User: Which part of the target's surface does this 69-residue minibinder cover? The target is a co-chaperone DjlA N-terminal domain-containing protein from Hyphomicrobiales, possibly just one domain of it.

Target: MSESIFERISAFLSEKNAVQRVAEDPALASELLLLLHVVVADGNQHPAEIAAFKEIAANNFGIPPEELPEVAEYLKDFGYETTTKQAANMLAEMAPERRLALLSDLMKIACSDHRLDRSETTMIQRIANTLGIKPEELHKVRQASSCG

Starting binder: SDEEELERIRAELGAAERAFEVGGESPETTLAELERLQARFRRLAESSPAADRLRHNLSLFSIVVRLSQ

Predicted complex (target, then binder):
């Protein structure tokens, strides 16, 4: 059965708006929220970590810089209701390759100023555990990072 | 009590959000208010789930404001 005109119009509008795309996809929202949780892990917002988040959002998630403020506002509201563990649990069925890619992005943010603090290490360890990433895999990702 | 101060900070964060998001308050004024709230928060014990959530919420809103600049 062919798609209704309403469904085709909705799909077209969704493709033009990053915040709508994120809001309609809880897994995508959860991935982005985990990246933000690393930025905020030590209670300080370092410019290098914010810059790394912007870069990853654009390059890996297709979120143009001009749309990122609206996406971040949505992620804030989503994150008020969603813990790190809950967000990671929403990704439990993610393909193993995607989990490692996410872990690499998390590590890139945490290591953006070439240092890794205890809060960020603890957060990334919790995420890796929830995603079922083995210690050997986490070690390889950490070695490949700029903290390395 | 620390729990009462936590609730006051949470309420003031909500007010700052409304002032910024609905009220048109500037990013600069909002960040100054957030700095004051974060300073008050740092004086509290940070061991409860509620305190952890507030710390994250303060920081998440700070990111939103910084990205709006």
């Amino acid at each position: 059965m062919s798609e209704s005109i309403f469904e085709r119009i909705s799909a077209f509008l969704s493709e033009k708006n990053a915040v709508q795309r994120v809001a309609e996809d809880p897994a995508l929202a959860s991935e982005l929220l985990l990246l933000l949780h690393v930025v905020v892990a030590d209670g300080n917002q370092h410019p290098a970590e914010i810059a790394a988040f912007k870069e990853i959002a654009a390059n890996n998630f297709g979120i143009p810089p001009e749309e990122l403020p609206e996406v971040a506002e949505y992620l804030k509201d989503f994150g008020y209701e969603t813990t790190t563990k809950q967000a990671a649990n929403m990704l439990a069925e993610m393909a193993p390759e995607r989990r490692l890619a996410l872990l690499s992005d998390l590590m890139k943010i945490a290591c953006s100023d070439h240092r890794l603090d205890r809060s960020e290490t603890t957060m990334i360890q919790r995420i890796a555990n929830t995603l079922g990433i083995k210690p050997e895999e986490l070690h390889k990702v950490r070695q490949a990072s700029s903290c390395g | 009590s620390d729990e009462e101060e936590l609730e006051r900070i949470r309420a003031e964060l909500g007010a700052a959000e409304r002032a910024f998001e609905v009220g048109g308050e500037s990013p600069e004024t909002t960040l100054a208010e957030l700095e004051r709230l974060q300073a008050r928060f740092r004086r509290l014990a940070e061991s409860s789930p509620a305190a952890d959530r507030l710390r994250h919420n303060l920081s998440l809103f700070s990111i939103v404001v910084r990205l709006s600049q």

Model: It covers a mostly helical surface. The binder's third helix lies across the target's hydrophobic L36, V39, V40 and I50, reaching Q45 in a loop and the stretch from A72 to Y80. Its first helix meets the target's E73, K76 and Y80. All structures and effects on binding here are computed, judged from predicted interfaces rather than measured.

User: Each step mutates the binder and is compared with the best design so far. What does E21→R do?

Model: It is predicted to strengthen binding. In the first helix, E21 forms a salt bridge with the target's K76 but sits against the like-charged E73. Arginine reverses this, pairing with E73 while lying near K76. The trade seems favorable, perhaps because the binder's E17 still pairs with K76. The binder's R53 and H56 also gain contacts with the target, which may contribute. R21 is carried forward.

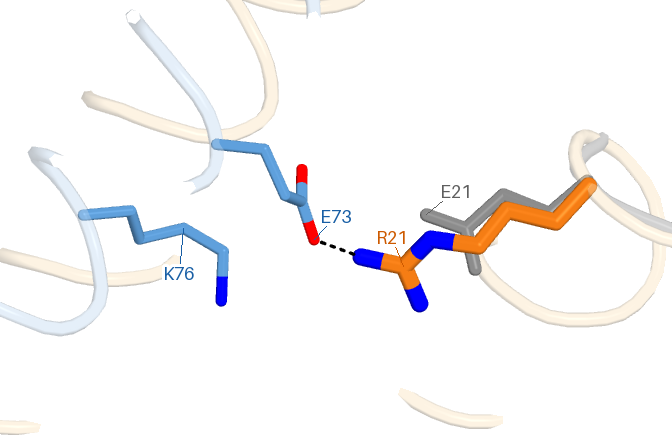
E21→R beside the target's E73 and K76, with the old binder laid onto the new pose; the old side chain is gray, the new one orange and target residues blue. Dashes in these pictures mark polar contacts in a single prediction; a bond that most other predictions lack is treated as absent in the text.

User: What about L67→R?

Model: It ranks far worse. L67, late in the third helix, nestles against the target's F53, K54, L68 and P69. With arginine, the prediction finds no reliable way to dock the binder. A charge is probably unwelcome in this largely hydrophobic pocket, so leucine stays.

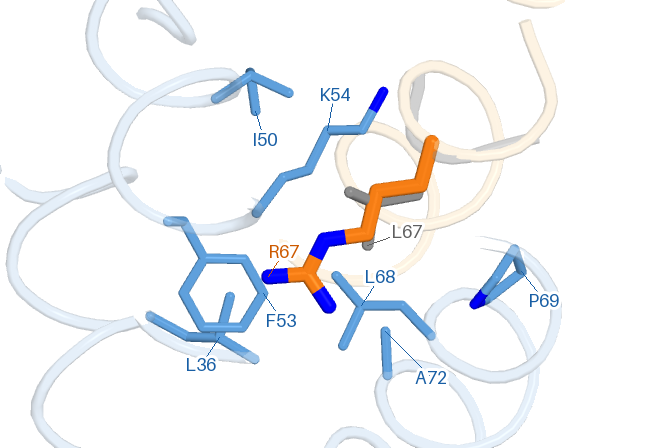
L67→R laid onto the earlier design's pose, with target residues including F53, K54, L68 and P69.

User: And E46→D?

Model: The ranking is essentially unchanged. This position is in a binder loop, and neither acid makes a lasting contact with the target, so shortening it probably matters little. E46 remains.

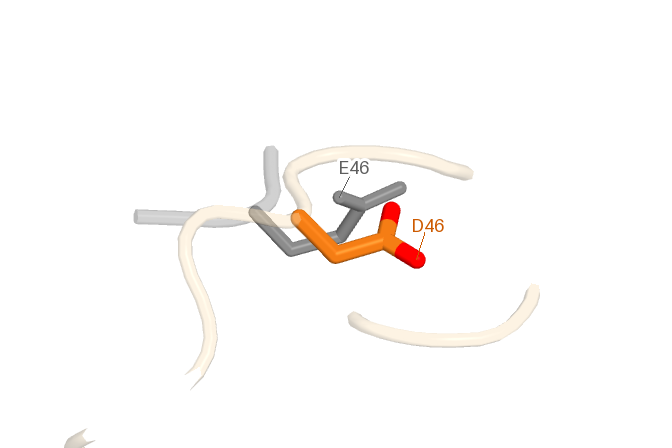
E46→D, with no target residue near enough to be drawn.

User: How does L60→H fare?

Model: Predicted affinity is much lower. From the third helix, L60 touches the target's L36, V40 and K76. Histidine keeps K76 and hydrogen-bonds to the backbone of the target's A72, but leaves L36 and V40. The polar bond apparently cannot replace that hydrophobic packing, and the mutation is dropped.

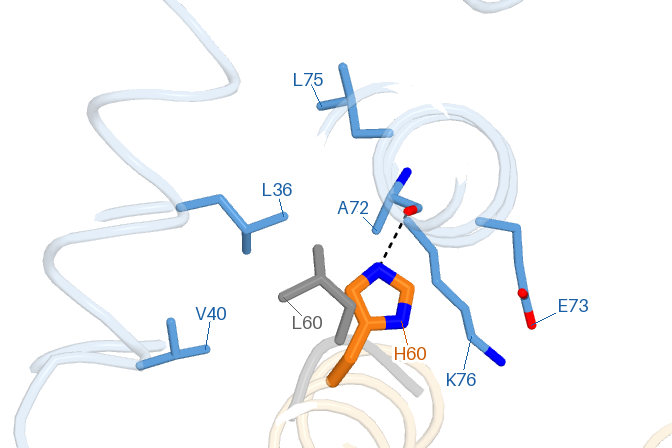
L60→H among target residues including L36, V40, A72 and K76.

User: What happens with R53→T?

Model: It is predicted to weaken binding greatly. The binder's R53, in the third helix, lies against the target's Y80 and hydrogen-bonds to it. Threonine still touches Y80 but gives up the bond, the long reach and the positive charge. This step alone cannot say which loss matters. It is not kept.

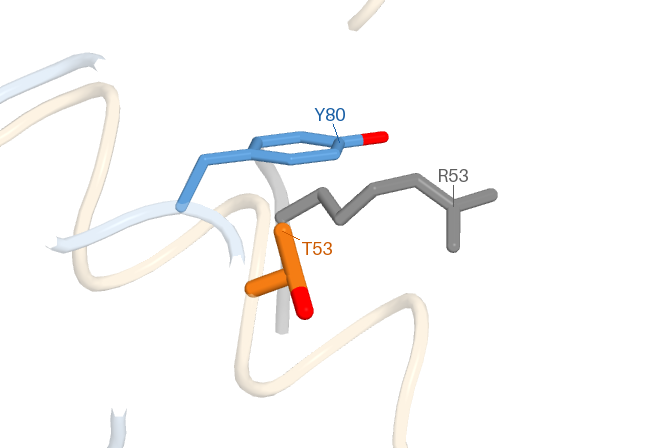
R53→T next to the target's Y80.

User: What does L60→I do?

Model: This ranks worse. Isoleucine retains the target's L36 and K76 but loses V40. It is as hydrophobic as leucine, so shape is the likely cause: branching near the backbone may fit this spot less well. L60 stays.

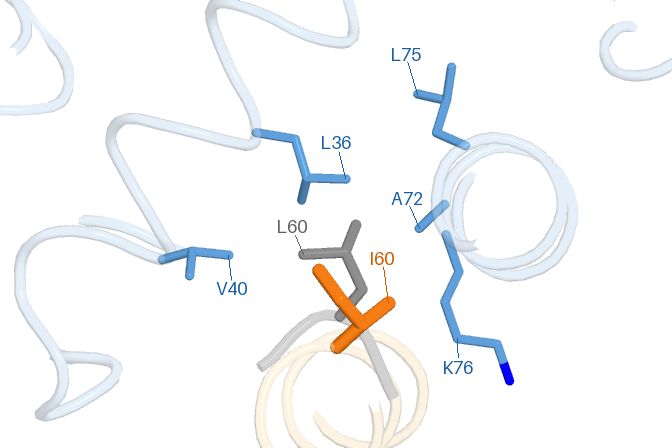
L60→I with target residues including L36, V40 and K76.

User: And L67→V?

Model: It is predicted to diminish binding. Valine meets the same target residues as leucine, F53, K54, L68 and P69, but being shorter it may fill the pocket less fully. The binder's H56 also loses its hold on the target's K76 backbone and G79. Leucine is retained.

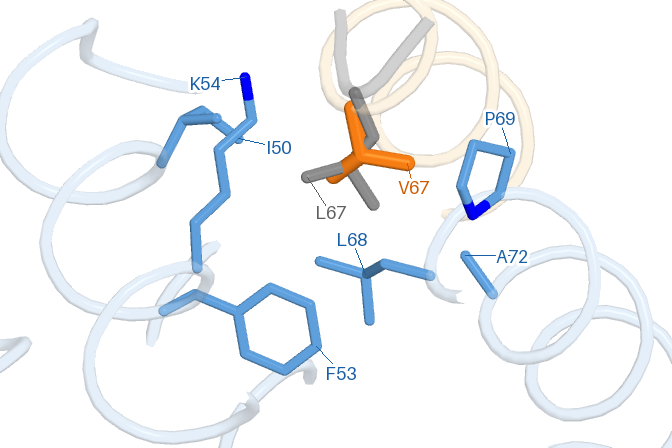
L67→V with target residues including F53, K54, L68 and P69.

User: How about R53→K?

Model: Predicted affinity is higher. Lysine rests against the target's Y80 without arginine's hydrogen bond, so that bond looks dispensable. Given the threonine result, a long, positively charged side chain seems to be what counts, though the contacts don't explain lysine's edge over arginine. K53 joins R21 in the best design so far.

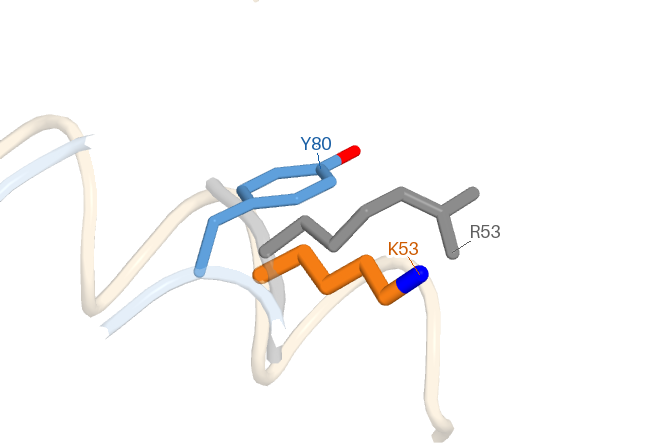
R53→K next to the target's Y80.

User: What comes of R66→F?

Model: It is predicted to weaken binding. Near the end of the third helix, R66 lies along the target's Q45 and I50. Phenylalanine keeps I50 but trades Q45 for P47, while the binder's I63 loses the target's V40. A rigid ring may suit this partly polar edge poorly, and R66 stays.

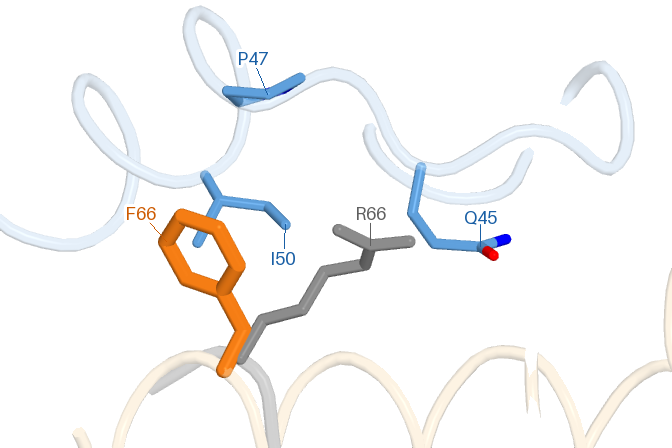
R66→F with the target's Q45, P47 and I50.

User: And F61→R?

Model: It ranks far worse. F61, in the third helix, presses against the target's K76, and with arginine no dependable binding pose emerges. Replacing a nonpolar ring with a positive charge beside that lysine plausibly disrupts the fit. The mutation is discarded.

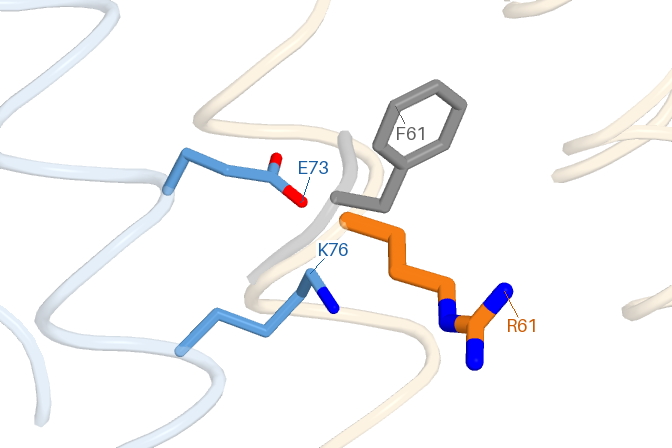
F61→R with the target's E73 and K76.

User: What is the effect of H56→L?

Model: Predicted affinity is lower. From the third helix, H56 hydrogen-bonds to the backbone of the target's K76 and Y80 and touches G79 and Y80. Leucine's side chain cannot form such bonds, and it contacts the target's H37 instead. Losing that polar anchor probably explains the decline, so histidine stays.

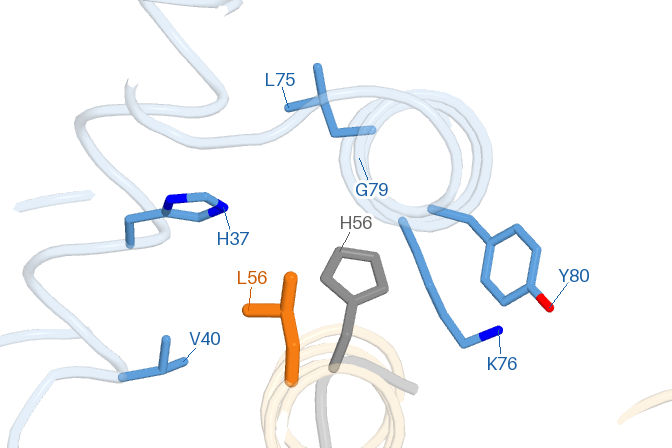
H56→L with target residues including H37, K76, G79 and Y80.

User: How does R66→K compare?

Model: It ranks worse. Lysine hydrogen-bonds to the backbone of the target's Q45 but gives up arginine's packing against Q45 and I50. Charge alone seems insufficient; together with the phenylalanine result, this suggests that lying along both residues matters. Arginine is kept.

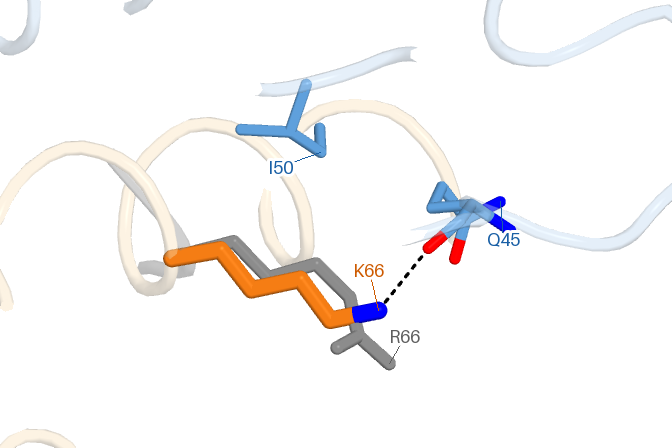
R66→K with the target's Q45 and I50.

User: What about S59→D?

Model: It is predicted to boost binding. Serine and aspartate both touch the target's V40 from the third helix, so the direct contact doesn't explain the gain. Nearby, the binder's S62 gains a hydrogen bond to the target's Q45, which may help. D59 is carried forward with R21 and K53.

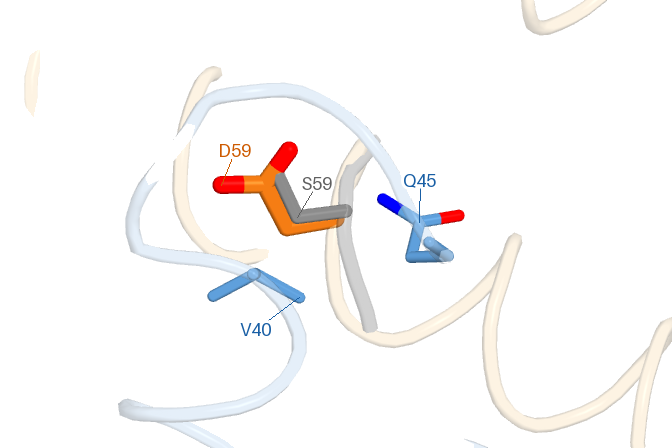
S59→D with the target's V40 and Q45.

User: And F61→L?

Model: Predicted affinity falls sharply. Leucine still touches the target's K76, but the binder shifts. Its H56 loses the backbone hydrogen bonds to the target's K76 and Y80, and its E17 ends up near the like-charged E73 and D77 of the target. The aromatic ring may hold the helix in place, so F61 stays.

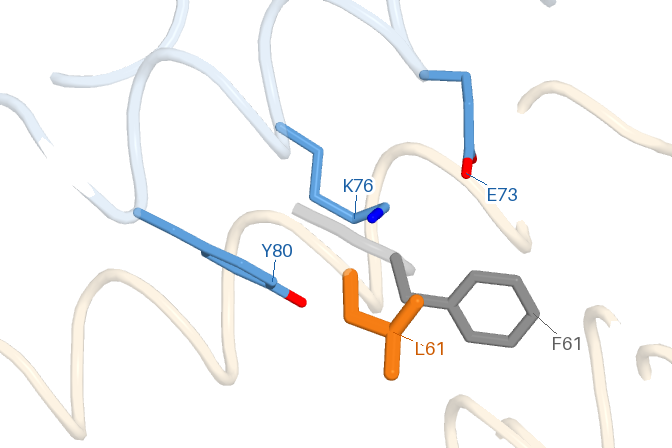
F61→L with the target's E73, K76 and Y80.

User: What does F61→W do?

Model: It is predicted to diminish binding, though less than leucine or arginine. Tryptophan touches the target's E73 as well as K76, but K76 loses its salt bridge with the binder's E17 and its contact with the binder's N57. An aromatic ring seems preferred, yet this larger one may crowd the site. It is not adopted.

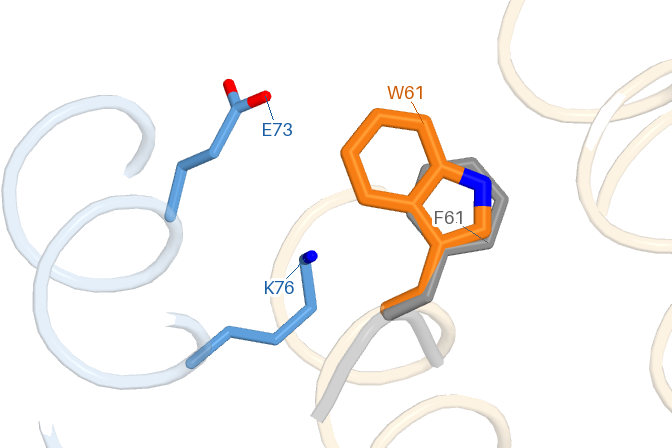
F61→W with the target's E73 and K76.

User: And S68→Y?

Model: It ranks about the same. At the end of the third helix, S68 only grazes the target's P69. Tyrosine rests against it, but the binder's L67 loses the target's F53, so the changes may cancel. Serine remains.

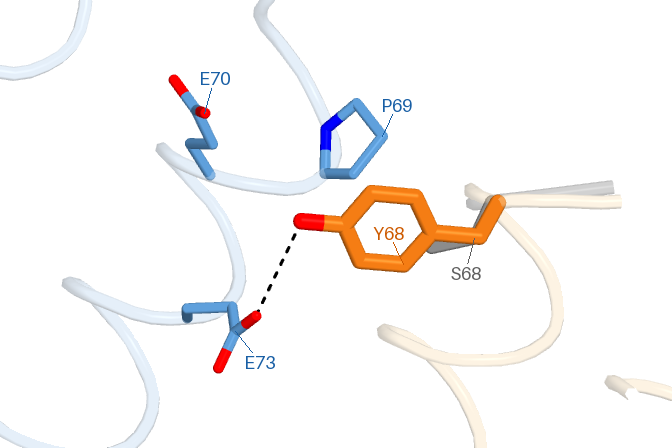
S68→Y with the target's P69, E70 and E73.

User: Which design is best overall?

Model: The one with E21→R + R53→K + S59→D. It ranks far better than the start, and its interface is predicted with confidence.

Final binder: SDEEELERIRAELGAAERAFRVGGESPETTLAELERLQARFRRLAESSPAADKLRHNLDLFSIVVRLSQ

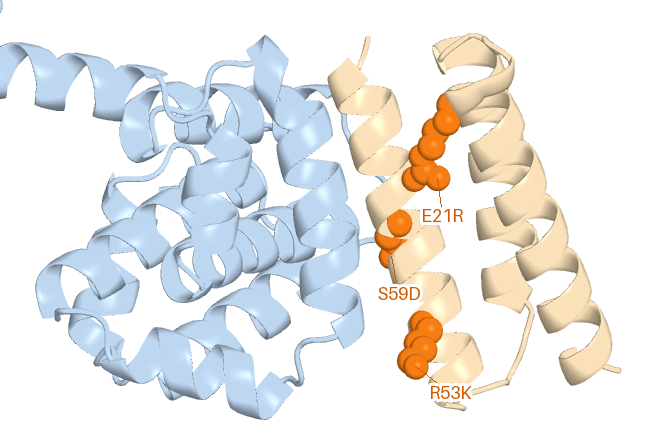
The whole final complex, target pale blue and binder pale orange, with side chains that differ from the start as orange spheres.

User: So what does this target want from a binder?

Model: The predictions favor a helix with well-fitted nonpolar side chains: leucine at binder position 60 against the target's L36 and K76, phenylalanine at 61 against K76, and leucine at 67 in the pocket of F53, K54, L68 and P69. The binder's I63 and V64 add packing, though neither is varied here.

Around that core, they favor histidine at binder position 56 to bond with the target's backbone, lysine at 53 against the target's Y80, arginine at 66 along its Q45 and I50, and aspartate over serine at 59. From the first helix, the binder's R21 and E17 pair with the target's E73 and K76, respectively. Binder positions 46 and 68 tolerate the mutations tried.

The predictions argue against threonine at binder position 53, leucine at 56, and lysine or phenylalanine at 66. In the core, they disfavor histidine at 60 and arginine at 61 or 67, and even nonpolar replacements of a different size or shape lower predicted affinity.